# Designing a minibinder for an insertion element protein

The surface this minibinder covers, on an insertion element protein from Actinomycetota, has three parts: an extended N-terminal segment offering backbone hydrogen bonds, a hydrophobic patch around a phenylalanine and a tryptophan, and neighbouring loops with polar and charged side chains.

Target sequence: MSERAVPFHCPYCGEEDLRPHEVLSENGEVHSPHGTWECRACLRAFSLKMLGLVRPSTAAPGAPS

Starting binder, 92 residues: GLPVELLDAKRVSDDIVEIRLRNKGKPVFVYNELYDANGNVVSAKLVILPDGEHIVDMKGKDAKTVRVSLIWDDDGDPDYSKAILVADVPIN

Predicted starting complex, target first:
């Protein structure tokens, strides 16, 4: 029995239609920078970066500043 | 071989294409793209695919082909620049 796969959602609006973010270089070539996506619903472009594992008993990382 | 395979891609209504996938390994990101006859992407869906057989439903009224890519996730990031082609086939 097959289950439906879970979409990865836009972290800003929750919609599912994510495309690779593409940029035009000076030479007219199109490429997708590492880890970048864009949401076709809310039109935000963003990057995803896993920062590491957190320790369960530790205060939130990056608390300063 | 790749841990993900495309089992079927079929049109189930005027608007909907059903993609059936199997993953034989740990959970991975899989990027699904529908293309029209002119080679334009008309629908896309990034999914997290656990071990086993799974279904992805996609809007694809004008879609003619499906492309499925494994996005290998060494650091936990879905990165299209590292996508590995799983299948590029006509929709049935």
């Amino acid at each position: 029995m097959s289950e439906r796969a879970v979409p990865f959602h836009c972290p800003y609006c929750g919609e599912e239609d994510l495309r690779p973010h593409e940029v035009l270089s000076e030479n007219g070539e199109v490429h997708s920078p590492h880890g970048t996506w864009e949401c076709r619903a809310c039109l935000r472009a963003f990057s995803l970066k896993m920062l590491g594992l957190v320790r369960p008993s530790t205060a939130a990382p990056g608390a300063p500043s | 071989g790749l841990p993900v395979e495309l089992l079927d891609a079929k049109r189930v209504s005027d608007d909907i294409v059903e993609i059936r996938l199997r993953n034989k390994g740990k959970p991975v990101f899989v990027y699904n793209e529908l293309y029209d006859a002119n080679g334009n992407v008309v629908s896309a869906k990034l999914v997290i695919l656990p071990d086993g057989e799974h279904i992805v439903d996609m809007k694809g009224k004008d879609a003619k082909t499906v492309r499925v890519s494994l996005i290998w996730d060494d650091d936990g990031d879905p990165d299209y620049s590292k996508a590995i082609l799983v299948a590029d086939v006509p929709i049935n």

All structures and outcomes here are computed, not measured, with each effect inferred by comparing predicted complexes. Each mutant is built on the best design so far, and its substitutions carry forward only if it improves on that design.

## R20H/D77E

Binder Arg20, in strand 2, hydrogen-bonds to target Ser2. The binder's loop residue Asp77 rests against target Lys49 and Met50, hydrogen-bonding to the latter's backbone.

Of the two, the starting design and this mutant, the better predicted binder is the starting design. The mutant cannot be placed reliably on the target, and neither substitution can be singled out.

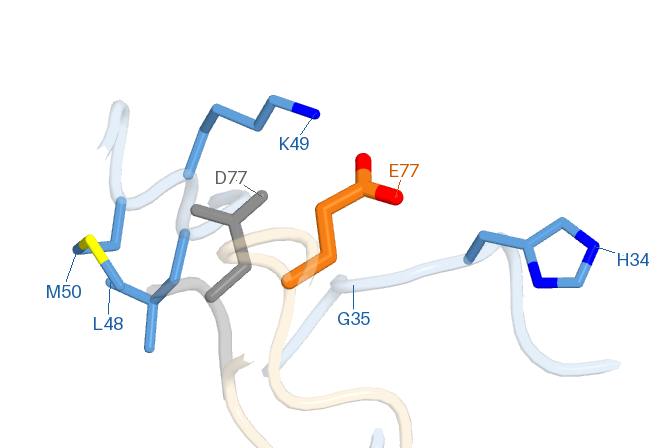
D77E, with the old side chain gray, the new one orange, and target His34, Gly35, Leu48, Lys49 and Met50 blue. Throughout, dashed lines are the polar contacts of just the one model drawn; only those that persist from model to model count as bonds in the text.

## E53Y/K82V

Binder Glu53, in strand 5, hydrogen-bonds to target Ser2, while Lys82, in a binder loop, grazes target His34.

Modelled with the target, this mutant seems a weaker binder. Its position is uncertain, so contacts cannot tell us why.

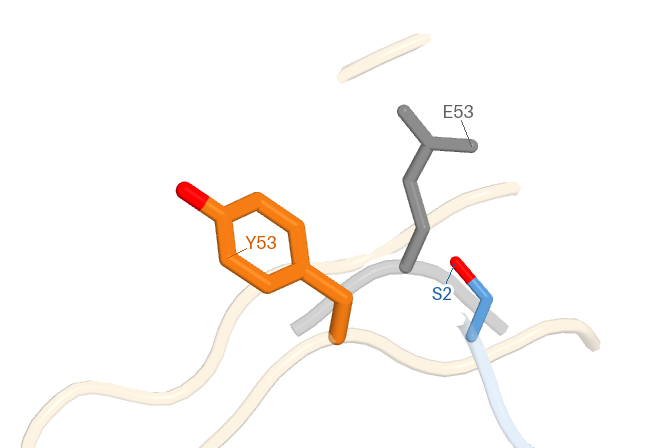
E53Y beside target Ser2.

## I55V

In strand 5, binder Ile55 pairs its backbone with target Glu3 and Ala5 and lies against target Ser2 and Arg4.

The mutant's predicted grip is about as tight as before, so Ile55 stays. Valine, one carbon smaller, loses the packing but keeps the backbone bonds, suggesting that the pairing matters more here.

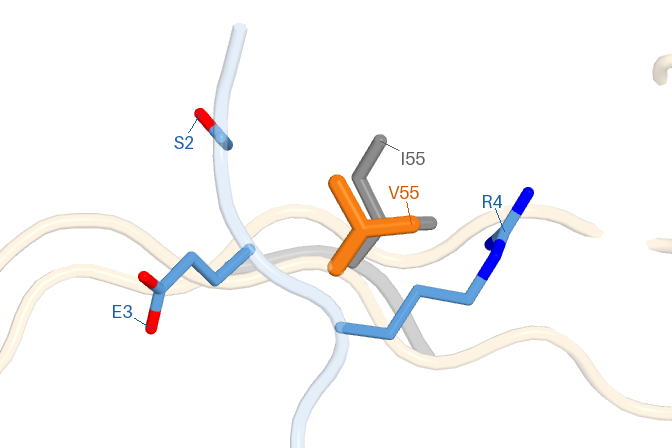
I55V with target Ser2, Glu3 and Arg4.

## V56Q

Binder Val56, next along strand 5, only brushes target Ala5.

Relative to the best design so far, V56Q gives a roughly equivalent predicted binder and is not kept. Glutamine skims target Ala5 and Pro7, and packing gains and losses elsewhere may cancel.

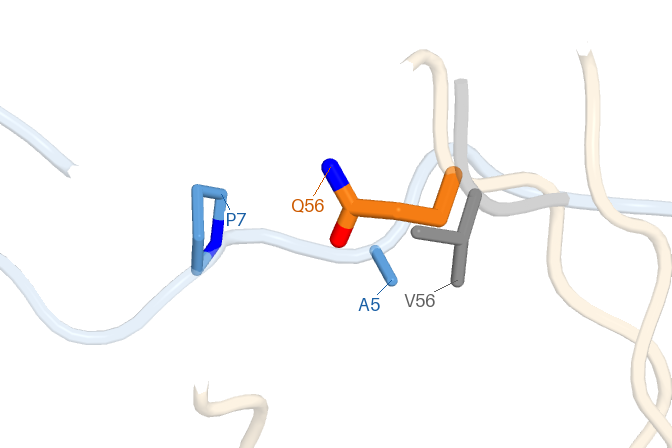
V56Q near target Ala5 and Pro7.

## V47H/D77E

Binder Val47, in strand 4, sits against target Ala5 and Val6. Binder Asp77 contacts target Lys49 and Met50.

Between this mutant and the starting design, the prediction favors the start. No reliable complex emerges. A larger, more polar histidine may suit those nonpolar neighbours poorly, but D77E could also be responsible.

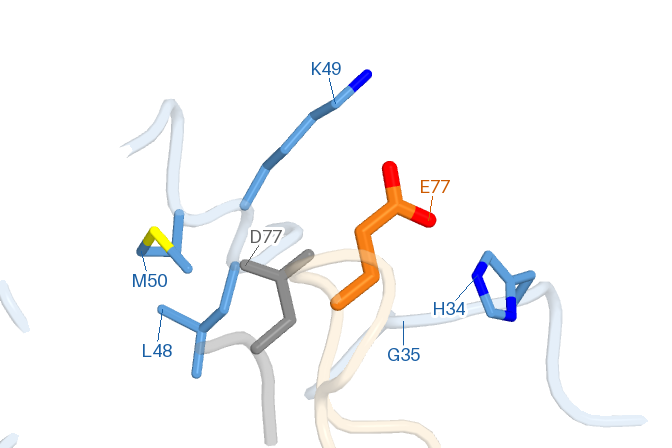
D77E among target His34, Gly35, Leu48, Lys49 and Met50.

## D79N

The binder's loop residue Asp79 touches target His34 and Gly35, hydrogen-bonding to the histidine and to the glycine's backbone.

In the modelled complex, this mutant appears to bind more strongly, and D79N is carried forward. Asparagine keeps the His34 contacts, though not those with Gly35 in this model, and binder Tyr80 now meets target Ser32. An amide is similar in size to a carboxylate but is neutral and can donate hydrogen bonds, so it may be easier to accommodate here.

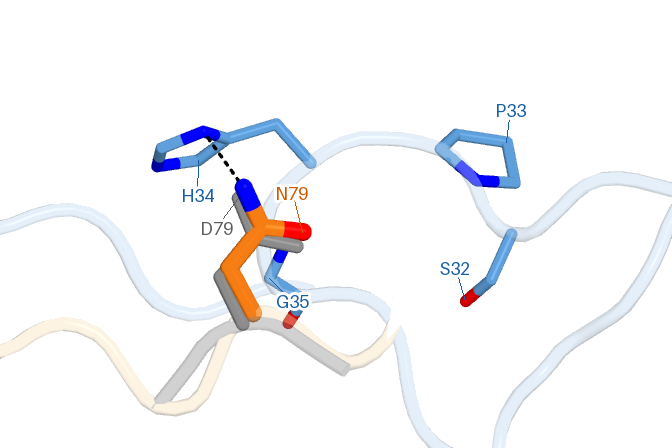
D79N with target Ser32, Pro33, His34 and Gly35.

## I48E/D57E

Binder Ile48, in strand 4, pairs its backbone with target Val6. Binder Asp57, in strand 5, lies against target Arg4 and forms a salt bridge with it.

The predicted grip is far looser than that of the D79N design, with no dependable placement. Burying a charge beside the backbone pairing could be costly, as could lengthening the salt-bridging side chain; the effects cannot be separated.

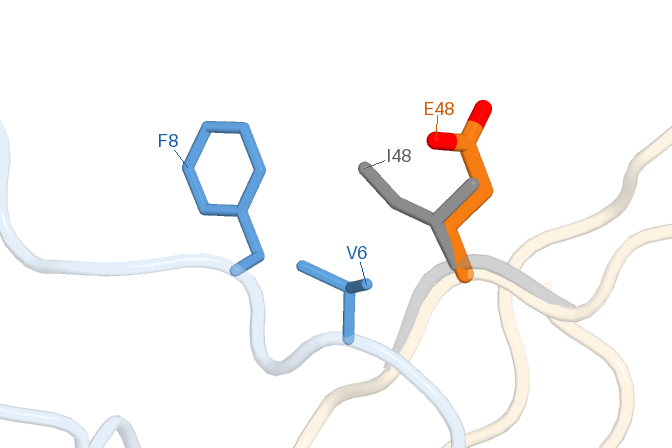
I48E, laid onto the earlier design's pose, with target Val6 and Phe8.

## E18R/D73A

Binder Glu18, in strand 2, lightly touches target Arg4, and Asp73, in a binder loop, just reaches target His34.

Relative to the best design so far, this pair makes a much poorer predicted binder, with no trustworthy arrangement on the target. Such faint original contacts hardly explain the loss, although the new arginine might repel target Arg4.

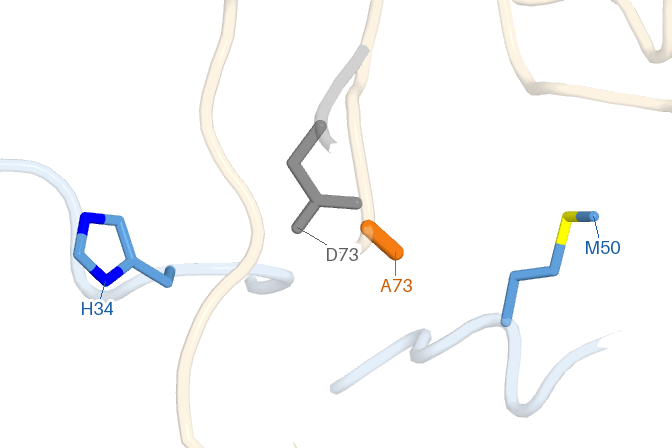
D73A near target His34 and Met50.

## I48T/E53D

Binder Ile48 shares a backbone hydrogen bond with target Val6. In the current model, binder Glu53 only grazes target Ser2 and Glu3.

Of the two designs, the mutant is by far the better predicted binder, and both substitutions join D79N. Thr48 keeps the pairing, adds a hydrogen bond to the backbone of target Val6 and nestles against target Phe8. Binder Val47 gains contact with target Pro7, and binder Pro78 with target Phe8, while Asp53 remains marginal.

Threonine offers both a hydroxyl and a methyl group, which suits a place where backbone adjoins an aromatic ring. It is the likelier contributor, but neither substitution is tested alone.

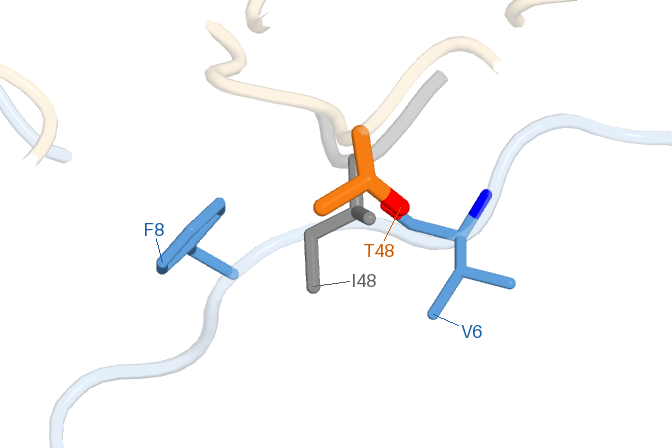
I48T with target Val6 and Phe8.

## A44H

In strand 4, binder Ala44 touches target Arg19 and hydrogen-bonds through its backbone to target Asp17.

Modelled on the target, this mutant seems a much weaker binder. Histidine bonds to target Asp17 and contacts target Leu18, Arg19 and Arg40, but binder Tyr31 loses its hydrogen bond to the Leu18 backbone. The bulky ring probably disturbs the local fit: more contacts need not mean a better interface.

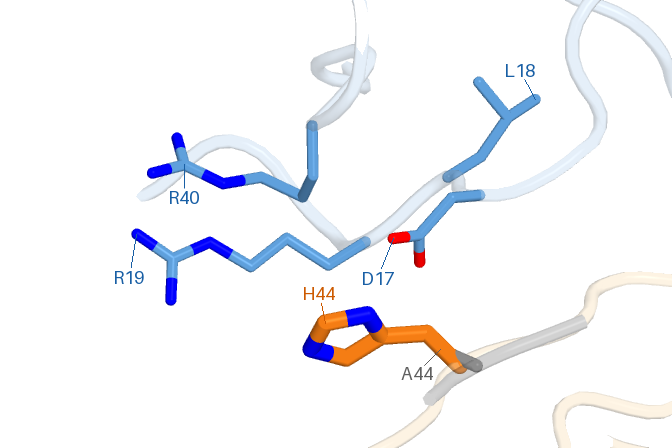
A44H among target Asp17, Leu18, Arg19 and Arg40.

## D77E

Binder Asp77 now lies against target His34 and Lys49, with a salt bridge to the lysine and hydrogen bonds to the histidine and the backbone of target Met50.

With D77E alone, the computed grip is far looser. Glutamate keeps those hydrogen bonds and touches target Leu48, Lys49 and Met50, but the salt bridge disappears, as does a bond that binder Asn79 currently makes to the backbone of target Gly35. Since charge is unchanged, extra length is the likely problem, and it may also have hurt the earlier mutants containing D77E.

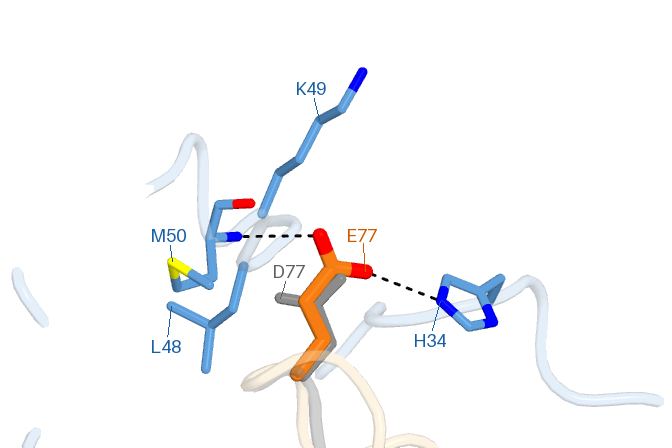
D77E with target His34, Leu48, Lys49 and Met50.

## L46I

Binder Leu46, in strand 4, pairs its backbone with target Phe8 and fits against the rings of target Phe8 and Trp37.

Compared with the best design so far, L46I makes a poorer predicted binder. Isoleucine retains these contacts and adds target Leu18. However, binder Thr48 loses its extra bond to target Val6 and its Phe8 contact, and binder Tyr80 leaves target Ser32. Branching closer to the backbone may shift the surrounding fit.

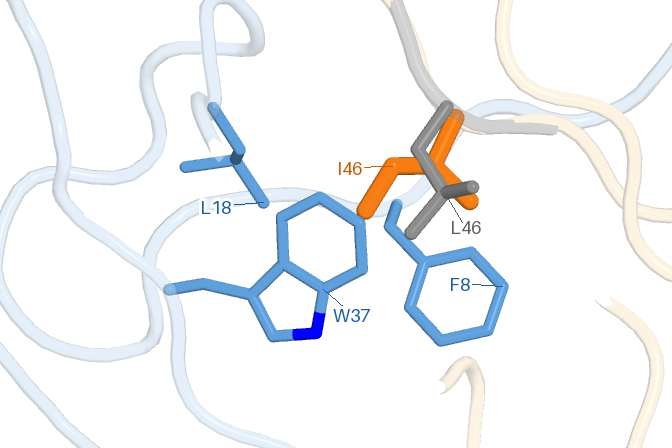
L46I with target Phe8, Leu18 and Trp37.

## D57E/P78V

Binder Asp57 forms a salt bridge with target Arg4. Pro78, in a binder loop, lies against target Phe8, Trp37 and Leu48, its backbone hydrogen-bonding to the tryptophan.

Of the two, the best design so far is predicted to bind much better. The mutant has no reliable placement. Losing proline's ring may reshape the loop, although D57E, present in another much poorer mutant, is also suspect.

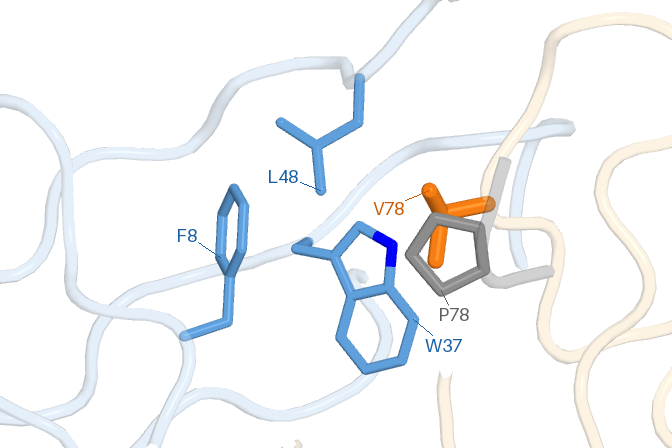
P78V with target Phe8, Trp37 and Leu48.

## V42E

Binder Val42, in strand 4, makes only glancing contact with target Asp17 and Arg19.

In the modelled complex, this mutant seems no different as a binder, so Val42 stays. Glutamate remains peripheral and forms no salt bridge with Arg19, which may explain the tolerance, even though binder Ala44 loses its packing against that arginine.

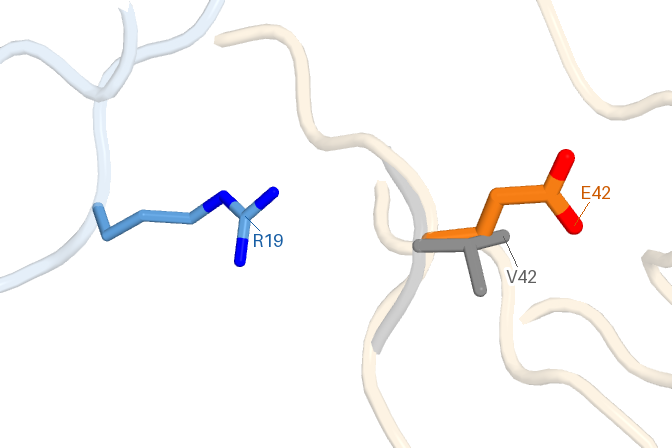
V42E beside target Arg19.

## R20E/N79F

Binder Arg20 now only skims target Ser2. Binder Asn79 rests on target His34 and hydrogen-bonds to it and to the backbone of target Gly35.

The mutant's expected grip is far looser. Glu20 gains a hydrogen bond to Ser2, but Phe79 keeps only the His34 packing, and binder Thr48 loses its bonds to target Val6 and its contact with target Phe8. Phenylalanine's lack of polar groups is a plausible cause, though the charge reversal may contribute.

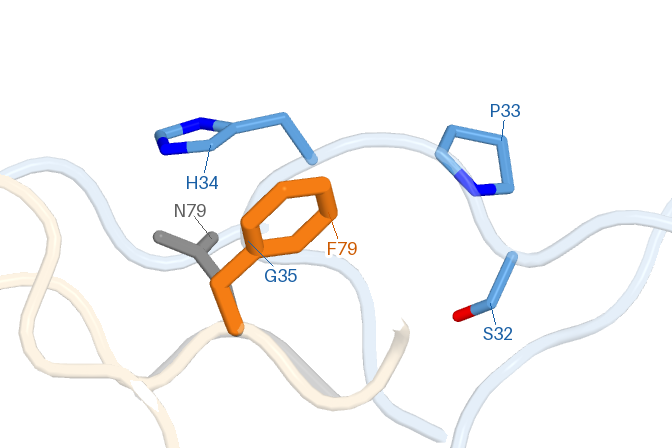
N79F with target Ser32, Pro33, His34 and Gly35.

## Y31M

In strand 3, binder Tyr31 lies against target Pro20 and Trp37 and hydrogen-bonds to the backbone of target Leu18.

Relative to the best design so far, Y31M makes a far poorer predicted binder. Methionine preserves the packing but loses the bond, and binder Thr48 loses its extra bond to target Val6 and its contact with target Phe8. Tyrosine's rigid ring and hydroxyl probably position the binder as a flexible hydrophobic chain cannot.

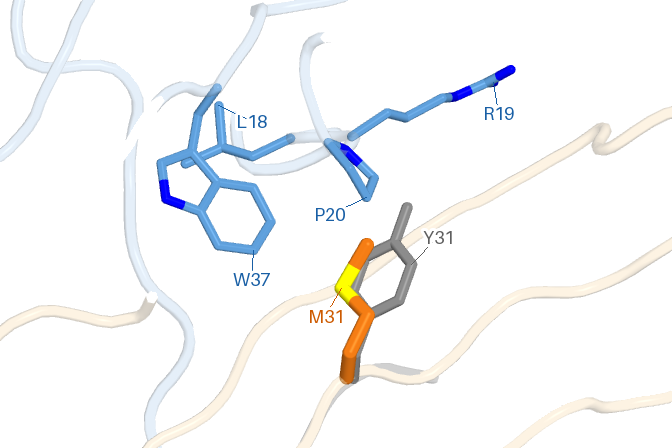
Y31M among target Leu18, Arg19, Pro20 and Trp37.

## What this target wants from a binder

The best design overall is I48T/E53D/D79N, which has a confidently modelled interface and is predicted to bind far better than the start.

Final sequence: GLPVELLDAKRVSDDIVEIRLRNKGKPVFVYNELYDANGNVVSAKLVTLPDGDHIVDMKGKDAKTVRVSLIWDDDGDPNYSKAILVADVPIN

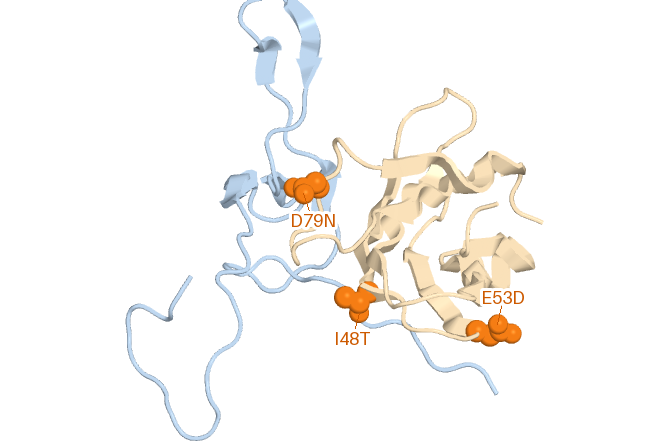
The final complex, with the target pale blue, the binder pale orange and the I48T/E53D/D79N side chains as orange spheres.

The predictions favor backbone pairing between binder strands 4 and 5 and the target's N-terminal segment, through positions 46, 48 and 55. Small, hydroxyl-bearing Thr48, introduced together with Asp53, appears to reinforce it. Over target Phe8 and Trp37, they favor precisely shaped binder side chains: leucine at 46, tyrosine at 31 and probably proline at 78. Around that patch, they favor small Ala44, short acidic Asp77 facing target Lys49, and neutral, polar Asn79 facing target His34. Binder Asp57 retains its salt bridge to target Arg4.

Binder positions 42, 55 and 56 tolerate the substitutions tried, without gain. The predictions argue against bulk at 44, isoleucine's branching at 46, a longer acid at 77 and a purely hydrophobic replacement at 31. On this surface, even a conservative substitution can be costly when it disturbs neighbouring hydrogen bonds.